# A minibinder for Aphidinae charged multivesicular body protein 1b-like

Target sequence: MTLNLNKKIFDLKLAAKQITRNSKKLKKQEAREIQMCLKRVMHGELEIGRVHAENAVRNHNQSLNLLNLGARLQGALNILEAATVQNAVWTFTIFEGG

Starting binder: DKDKEKEVNKKLRMAFKILDALMEQLEKQENGEYFRKIRKKIREIIEEDDGDDEEKEEEKKKEIEELLEIIELLEKIIKLIKEVVEIIKQ

Predicted structure:
Amino acid sequence: MTLNLNKKIFDLKLAAKQITRNSKKLKKQEAREIQMCLKRVMHGELEIGRVHAENAVRNHNQSLNLLNLGARLQGALNILEAATVQNAVWTFTIFEGG
Amino acid sequence: DKDKEKEVNKKLRMAFKILDALMEQLEKQENGEYFRKIRKKIREIIEEDDGDDEEKEEEKKKEIEELLEIIELLEKIIKLIKEVVEIIKQ
């Protein structure tokens, strides 16, 4: 493992956290679309309410996709990082046997 | 020592398989419907006629910025995964 790899792993872990934060923003947008849907339906504007409901579904699915991506990426990076630490410990072990 | 080396190699293969699967999934979405839908949503927000409602214009700007941030992060993640996968293959 090189220092360049460790830097890229760190950058990718940061990006995974950032994408997870964005999934939470989409969840808030979903909630707002649901509120707008309810308001439009209560005023008898059913077709406009349907558009808001469709937007809410899209935000929900997008939020879930980003959350899953962040979790899977973080998991893979944790495994990779653990392997790089184990390899570094192994390289510091000097074999003095004959 | 042989057992430790085997364990490390197993973890590297597992991480590689996961990263490669993520890269493939994201590349399909980059050229496919997911990115197109996000860009289409941004266009729809820009084209909304809100009149002179300054509060709604500020909300639109914030929503557009959030959607652009997601696109930029996804593109960055794809690039970084490719770089990591290439290093591991060496």

All structures here were modeled, and every effect on binding is a prediction drawn from them, not a measurement.

## Binder helix 1

The first trial combined K2→S, K4→T and R43→Q, and predicted affinity was essentially unchanged. None of these binder positions had held a steady contact with the target. T4 now rested against the target's W90, with no evident benefit, and the starting design remained the parent sequence.

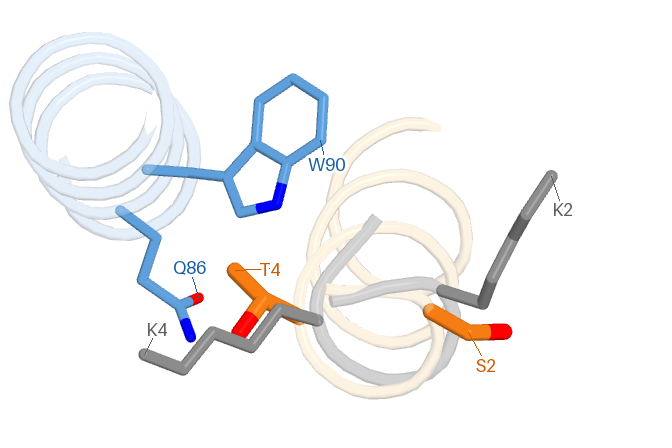
K4→T and K2→S near the target's Q86 and W90, with old side chains in gray, new ones in orange and target residues in blue. Dashes in these pictures mark polar contacts in a single prediction; the discussion ignores those that don't recur across predictions.

With L12→Y, L26→F and K56→E, the design was a better predicted binder and became the parent sequence. Binder L12 had touched the target's M1 and A83, whereas the tyrosine lay across L80, A83 and T84. Binder F26 kept the leucine's contact with target L69 and also reached L73. Position 56 stayed clear of the interface. The two rings probably covered more nonpolar surface, although neither swap was tested alone.

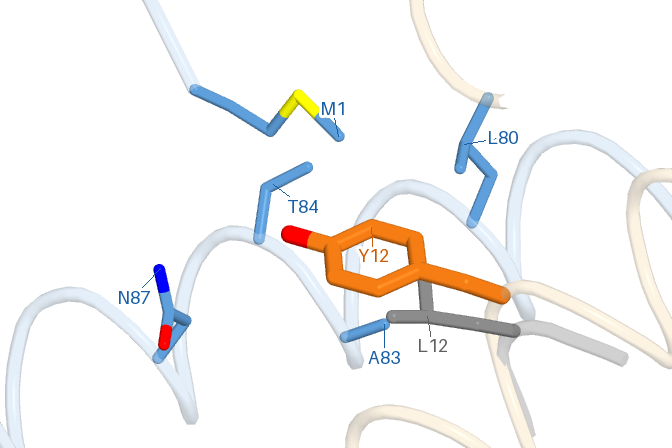
L12→Y beside the target's M1, L80, A83, T84 and N87.

## Binder position 73 and helix 1

D53→S together with L73→P ranked higher, and both swaps were carried into the parent sequence. Binder position 53, in a loop, had no steady target contact. The proline kept the leucine's contacts with target Q18 and I19 but gave up A15, while binder F35 settled against target L66. Proline usually strains a helix, and the local contacts did not explain the gain.

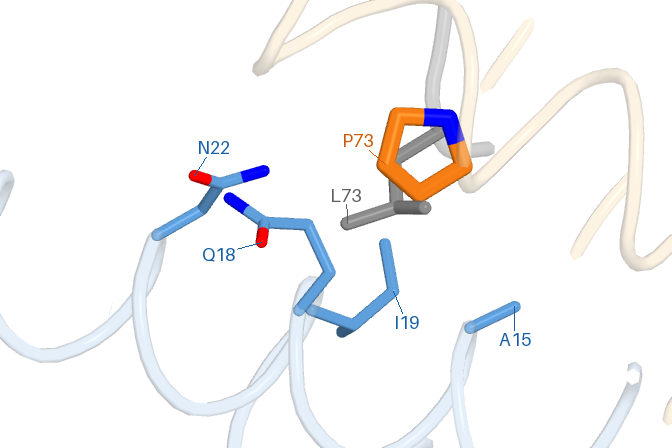
L73→P facing the target's A15, Q18, I19 and N22.

Pairing K11→R with P73→D gave a much poorer predicted binder. The arginine preserved the lysine's hydrogen bond to target Q86 and its contact with A83, but left I79. The aspartate traded packing on target Q18 and I19 for a hydrogen bond to N22. A carboxylate is costly to strip of water, so it may have been a poor fit beside the nonpolar I19.

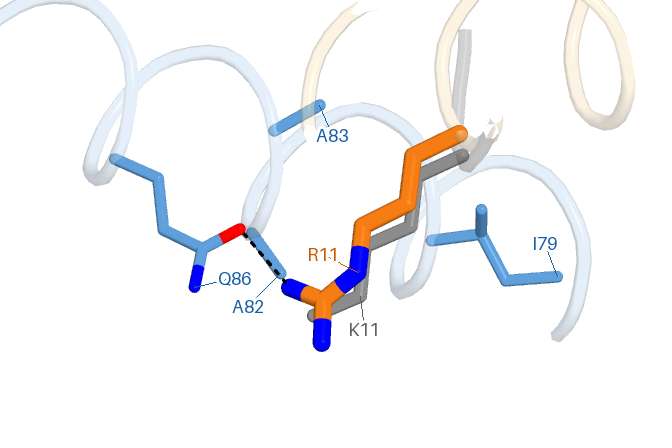
K11→R among the target's I79, A82, A83 and Q86.

The next trial, Y12→W, A15→K and Y34→H, was strongly disfavored by the calculation. No reliable bound arrangement emerged. In the parent sequence, binder Y12 and A15 both lay against target L80, and Y34, on helix 2, met target L26 and Q62. A bulkier ring and a long, charged lysine could have crowded the patch around L80.

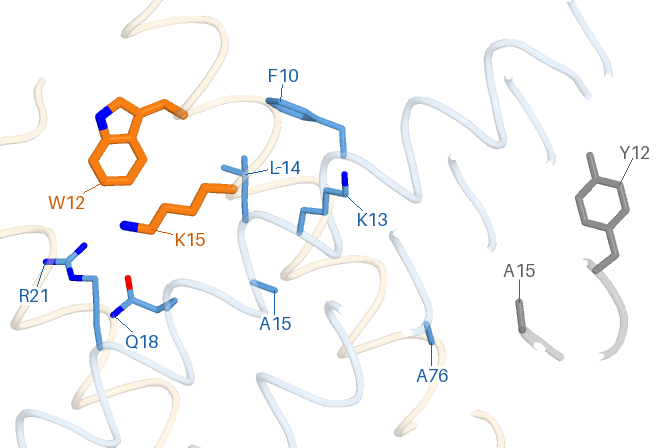
Y12→W and A15→K laid onto the parent's pose, with the target's F10, K13, L14, A15, Q18, R21 and A76.

Predicted affinity was far lower with D1→M, Q25→D and Q29→E. Binder M1 made a backbone hydrogen bond to target W90 and touched I94, and binder E29 kept the glutamine's contacts with target Q62 and L69. At position 25, the shorter aspartate turned a hydrogen bond with target R72 into a salt bridge but no longer leaned on L69. That loss, along with weaker packing elsewhere, may have outweighed the new charge pair.

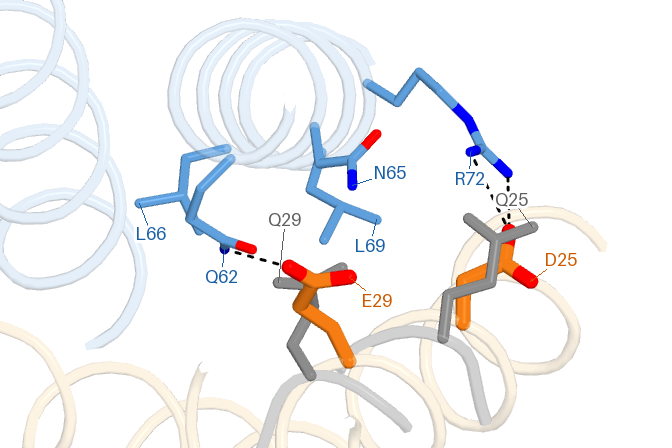
Q29→E and Q25→D opposite the target's Q62, N65, L66, L69 and R72.

A variant carrying Y12→L, M14→L and Q25→Y was expected to be a much weaker binder. Of the tyrosine's target partners, L12 retained only A83. The branched L14 hardly reached target I79, where the flexible methionine had rested. Binder Y25 still covered target L69 but lacked the hydrogen bond to R72. Each swap gave something up, so none could be singled out.

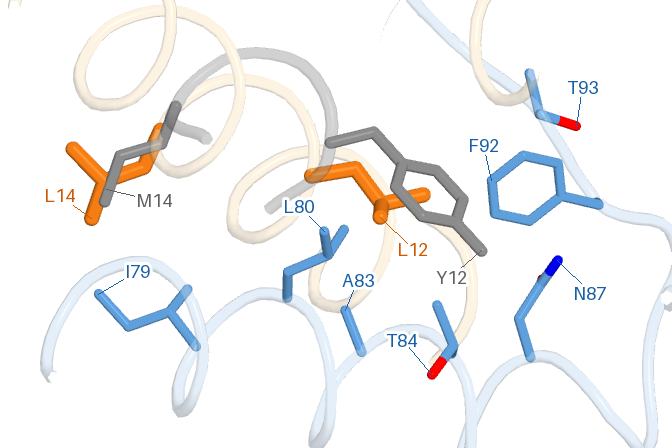
Y12→L and M14→L near the target's I79, L80, A83, T84 and N87.

K11→L with P73→D ranked far lower. The leucine touched target A83 but lost I79 and could not hydrogen-bond to Q86. Binder D73 again bonded to target N22 instead of packing on Q18 and I19, and binder F35 again came away from target L66. The repeated pattern cast suspicion on the aspartate.

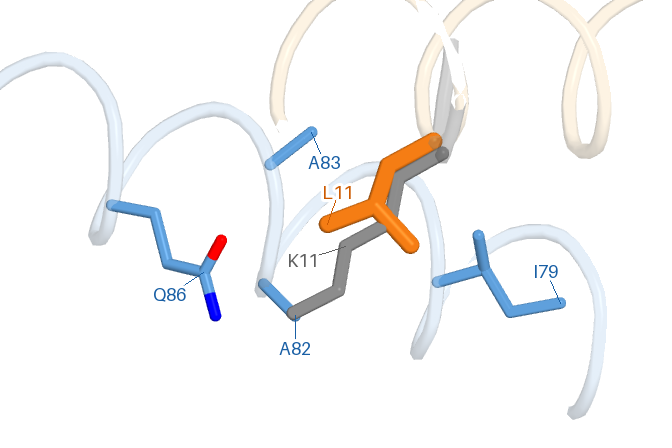
K11→L with the target's I79, A82, A83 and Q86.

## The hydrophobic face of helices 1 and 3

The calculation heavily disfavored E63→N with I77→V. The model could not place this binder with confidence. Binder E63 had made no steady target contact, but I77 had sat among the target's L12, A15, I19 and L73, bridging two helices. Valine is one carbon smaller and may have underfilled that site, though an effect of N63 on the binder's own helix could not be excluded.

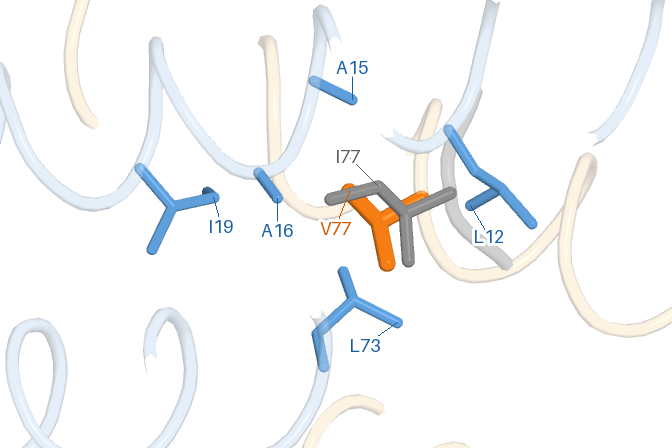
I77→V amid the target's L12, A15, A16, I19 and L73.

Swapping K11→D and F26→L made for a far poorer predicted binder. The short aspartate only grazed target I79 and A83 and lost the hydrogen bond to Q86. It lacked the long hydrocarbon stem that lets lysine lie on a nonpolar surface. Binder L26 held target L69 but fell short of L73, undoing the phenylalanine's extra reach.

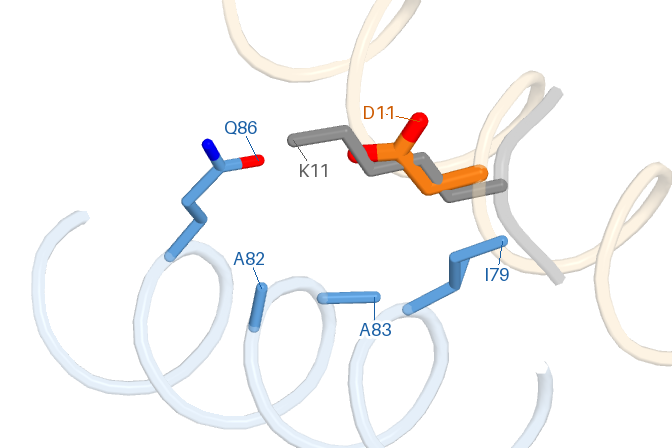
K11→D across from the target's I79, A82, A83 and Q86.

Y12→F, L19→I and E83→L sent predicted affinity sharply lower. The binding mode became uncertain, so the new contacts could not be read. The swaps removed the hydroxyl of binder Y12, put a β-branched side chain where binder L19 had met target A76, and took away the charge that paired binder E83 with target K8. Any of these could have contributed.

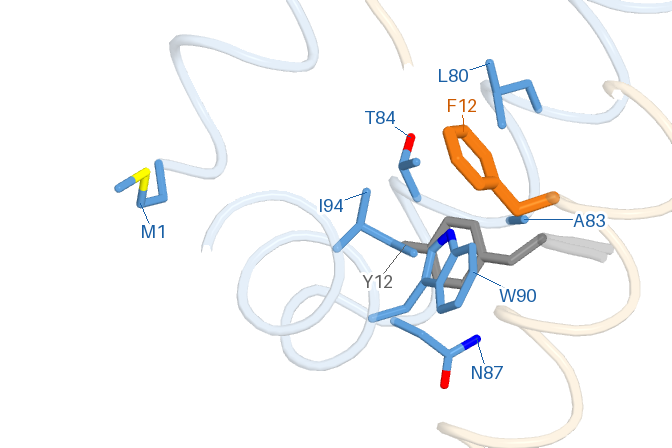
Y12→F with the target's M1, L80, A83, T84, N87, W90 and I94.

With Q25→E, P73→W and E83→Y, the design ranked much lower. Again there was no dependable model of the complex. Tryptophan may have been too large for the spot against target Q18 and I19. Tyrosine could not replace the salt bridge to target K8, and glutamate added a charge at a position that had touched target L69 as well as R72.

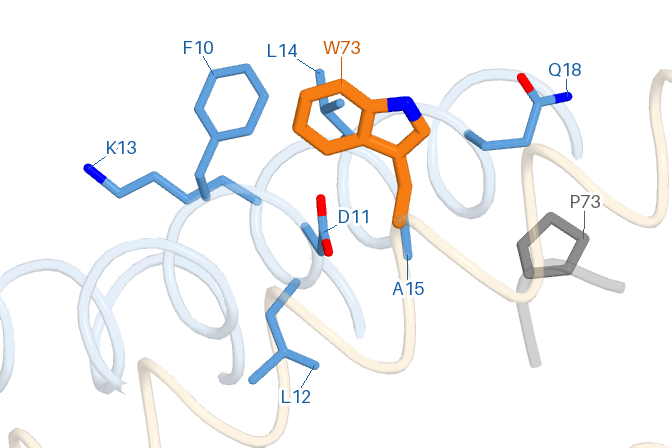
P73→W laid onto the parent's pose, near the target's D11, L12, L14, A15 and Q18.

The combination of L22→W, E69→W and E83→G was also expected to bind far more weakly. It yielded no trustworthy pose. Binder L22 had fitted against target R72 and L73, where a tryptophan might not find room. The other swaps removed the acids that paired with target K25 and K8, and glycine tends to loosen a helix.

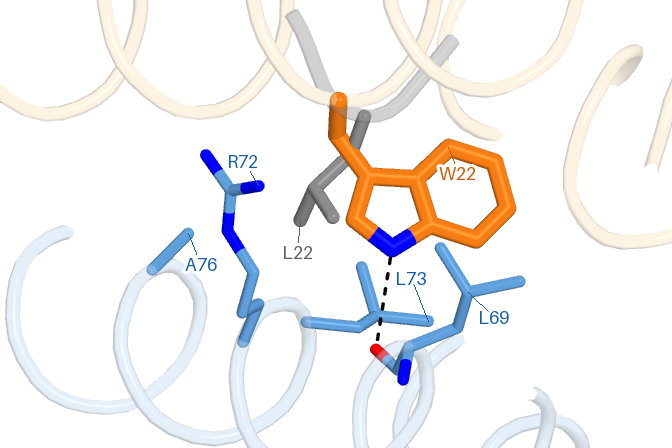
L22→W facing the target's L69, R72, L73 and A76.

## The edges of the interface

For K4→R with E69→M, predicted affinity was much lower. Binder R4 lay against target W90, which the lysine had only brushed. Binder M69 kept the backbone hydrogen bond to target N22 and packed on N22, K25 and L26, but the salt bridge to K25 was gone. Binder F26 also slipped off target L73. The added packing apparently did not make up for these losses.

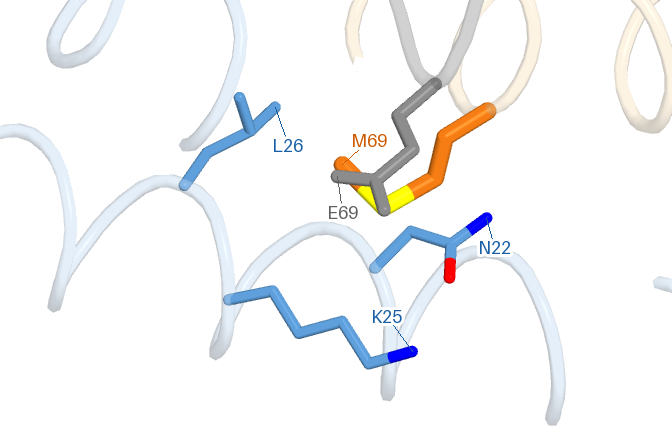
E69→M, with the old binder laid onto the new pose, beside the target's N22, K25 and L26.

K11→L and Q29→E ranked about level with the parent sequence, which was retained. Binder L11 touched target A82 and A83, giving up I79 and the hydrogen bond to Q86. Binder E29 kept target Q62 and L69 and added L66. Unless their effects canceled, both swaps were tolerable. That pointed to P73→D, and to D1→M or Q25→D, as the likelier causes of the earlier drops in which these swaps had taken part.

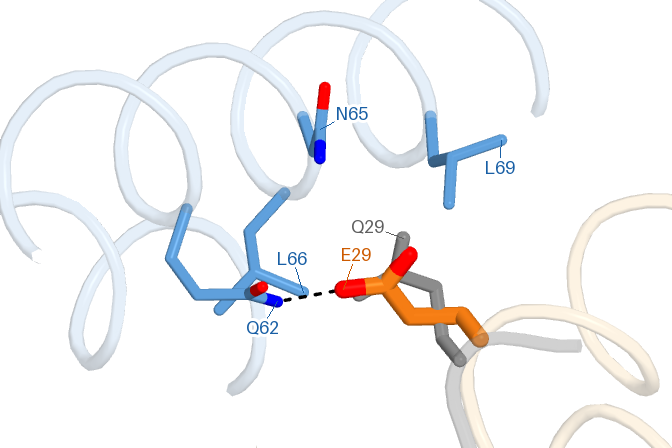
Q29→E next to the target's Q62, N65, L66 and L69.

The trial of Y12→F, Q25→E and F35→E produced a much poorer predicted binder. Its position on the target was unresolved. Binder F35 had packed on target L66, a nonpolar partner ill suited to glutamate. The other two swaps had each appeared in an earlier variant without a reliable pose, but neither had been isolated.

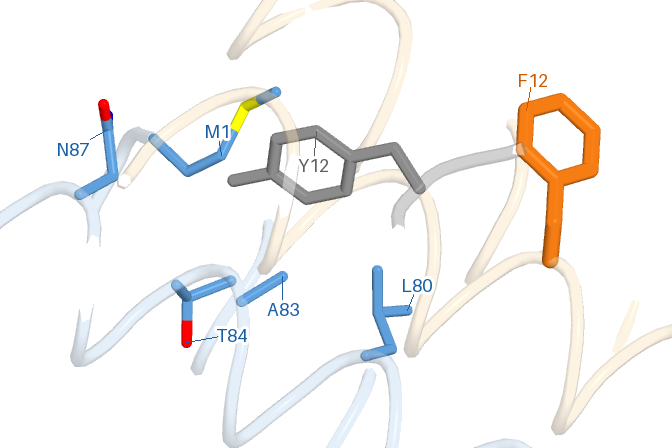
Y12→F laid onto the parent's pose, with the target's M1, L80, A83, T84 and N87.

K11→S, Y12→L and A15→F together were expected to give a weaker binder. The small S11 scarcely met target I79 and A83 and made no bond to Q86, while L12 again kept only A83. Binder F15 reached target A76 as well as L80, but binder I18 and L19 both lost A76. The ring seemed to displace its neighbors more than add to them.

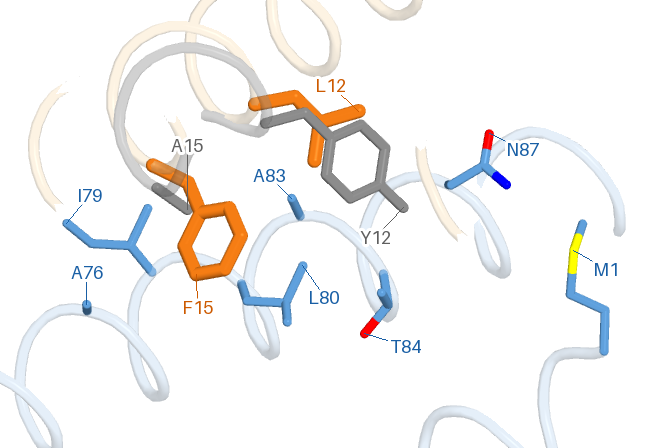
Y12→L and A15→F along the target's A76, I79, L80, A83 and T84.

V8→I with I87→E left predicted affinity about the same, and neither swap was kept. Binder I8 extended the valine's contact with target Q86 to N87 and W90. Binder E87 exchanged packing on target L5 and K8 for a salt bridge to K8. Either these changes offset each other or this end of the interface was forgiving.

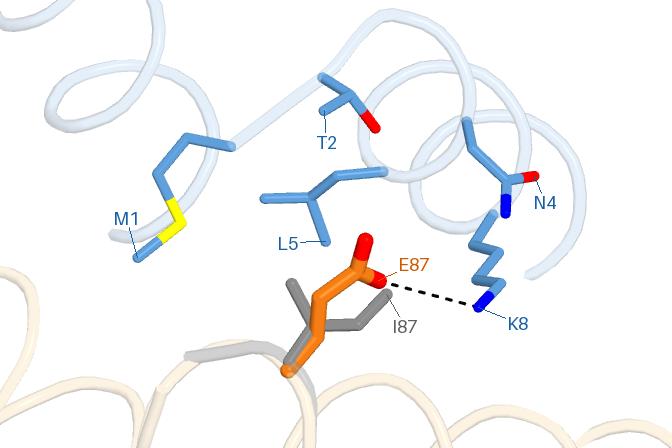
I87→E near the target's M1, T2, N4, L5 and K8.

## The complex as a whole

The best design came from the third trial and carried L12→Y, L26→F, D53→S, K56→E and L73→P. It ranked far higher than the starting binder, and its interface was modeled with confidence.

Final binder: DKDKEKEVNKKYRMAFKILDALMEQFEKQENGEYFRKIRKKIREIIEEDDGDSEEEEEEKKKEIEELLEIIEPLEKIIKLIKEVVEIIKQ

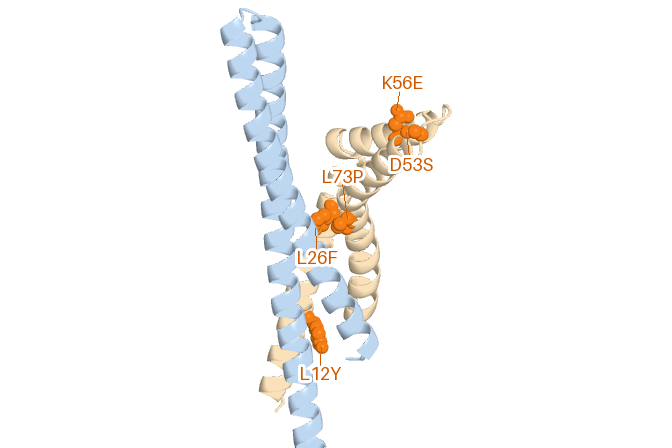
The final complex, with the target in pale blue, the binder in pale orange and the side chains that differ from the start as orange spheres.

The predictions favored a binder that covered two largely nonpolar target helices, though the swaps always came in groups and individual preferences remain inferences. Along the target's L66 to T84, the favored design placed aromatic rings at binder positions 12 (tyrosine, on L80, A83 and T84), 26 (phenylalanine, on L69 and L73) and 35 (phenylalanine, on L66). It kept a small A15, with M14, I18, L19 and L22 around it. Along the target's L5 to I19, it used a full-sized I77, supported by L80, I81, V84, I87 and I88, and an uncharged P73 on target Q18 and I19.

At the margins, the calculation favored keeping binder E69 and E83 opposite target K25 and K8, and binder Q25 on both target L69 and R72. Binder position 11 appeared to accept lysine or leucine, and position 29 glutamine or glutamate. The predictions argued against variants with an acid at binder position 11, 25, 35 or 73, bulk at 15, 22 or 73, a smaller residue at 26 or 77, or a replacement for Y12. Extra contact with target W90 never came with a predicted gain.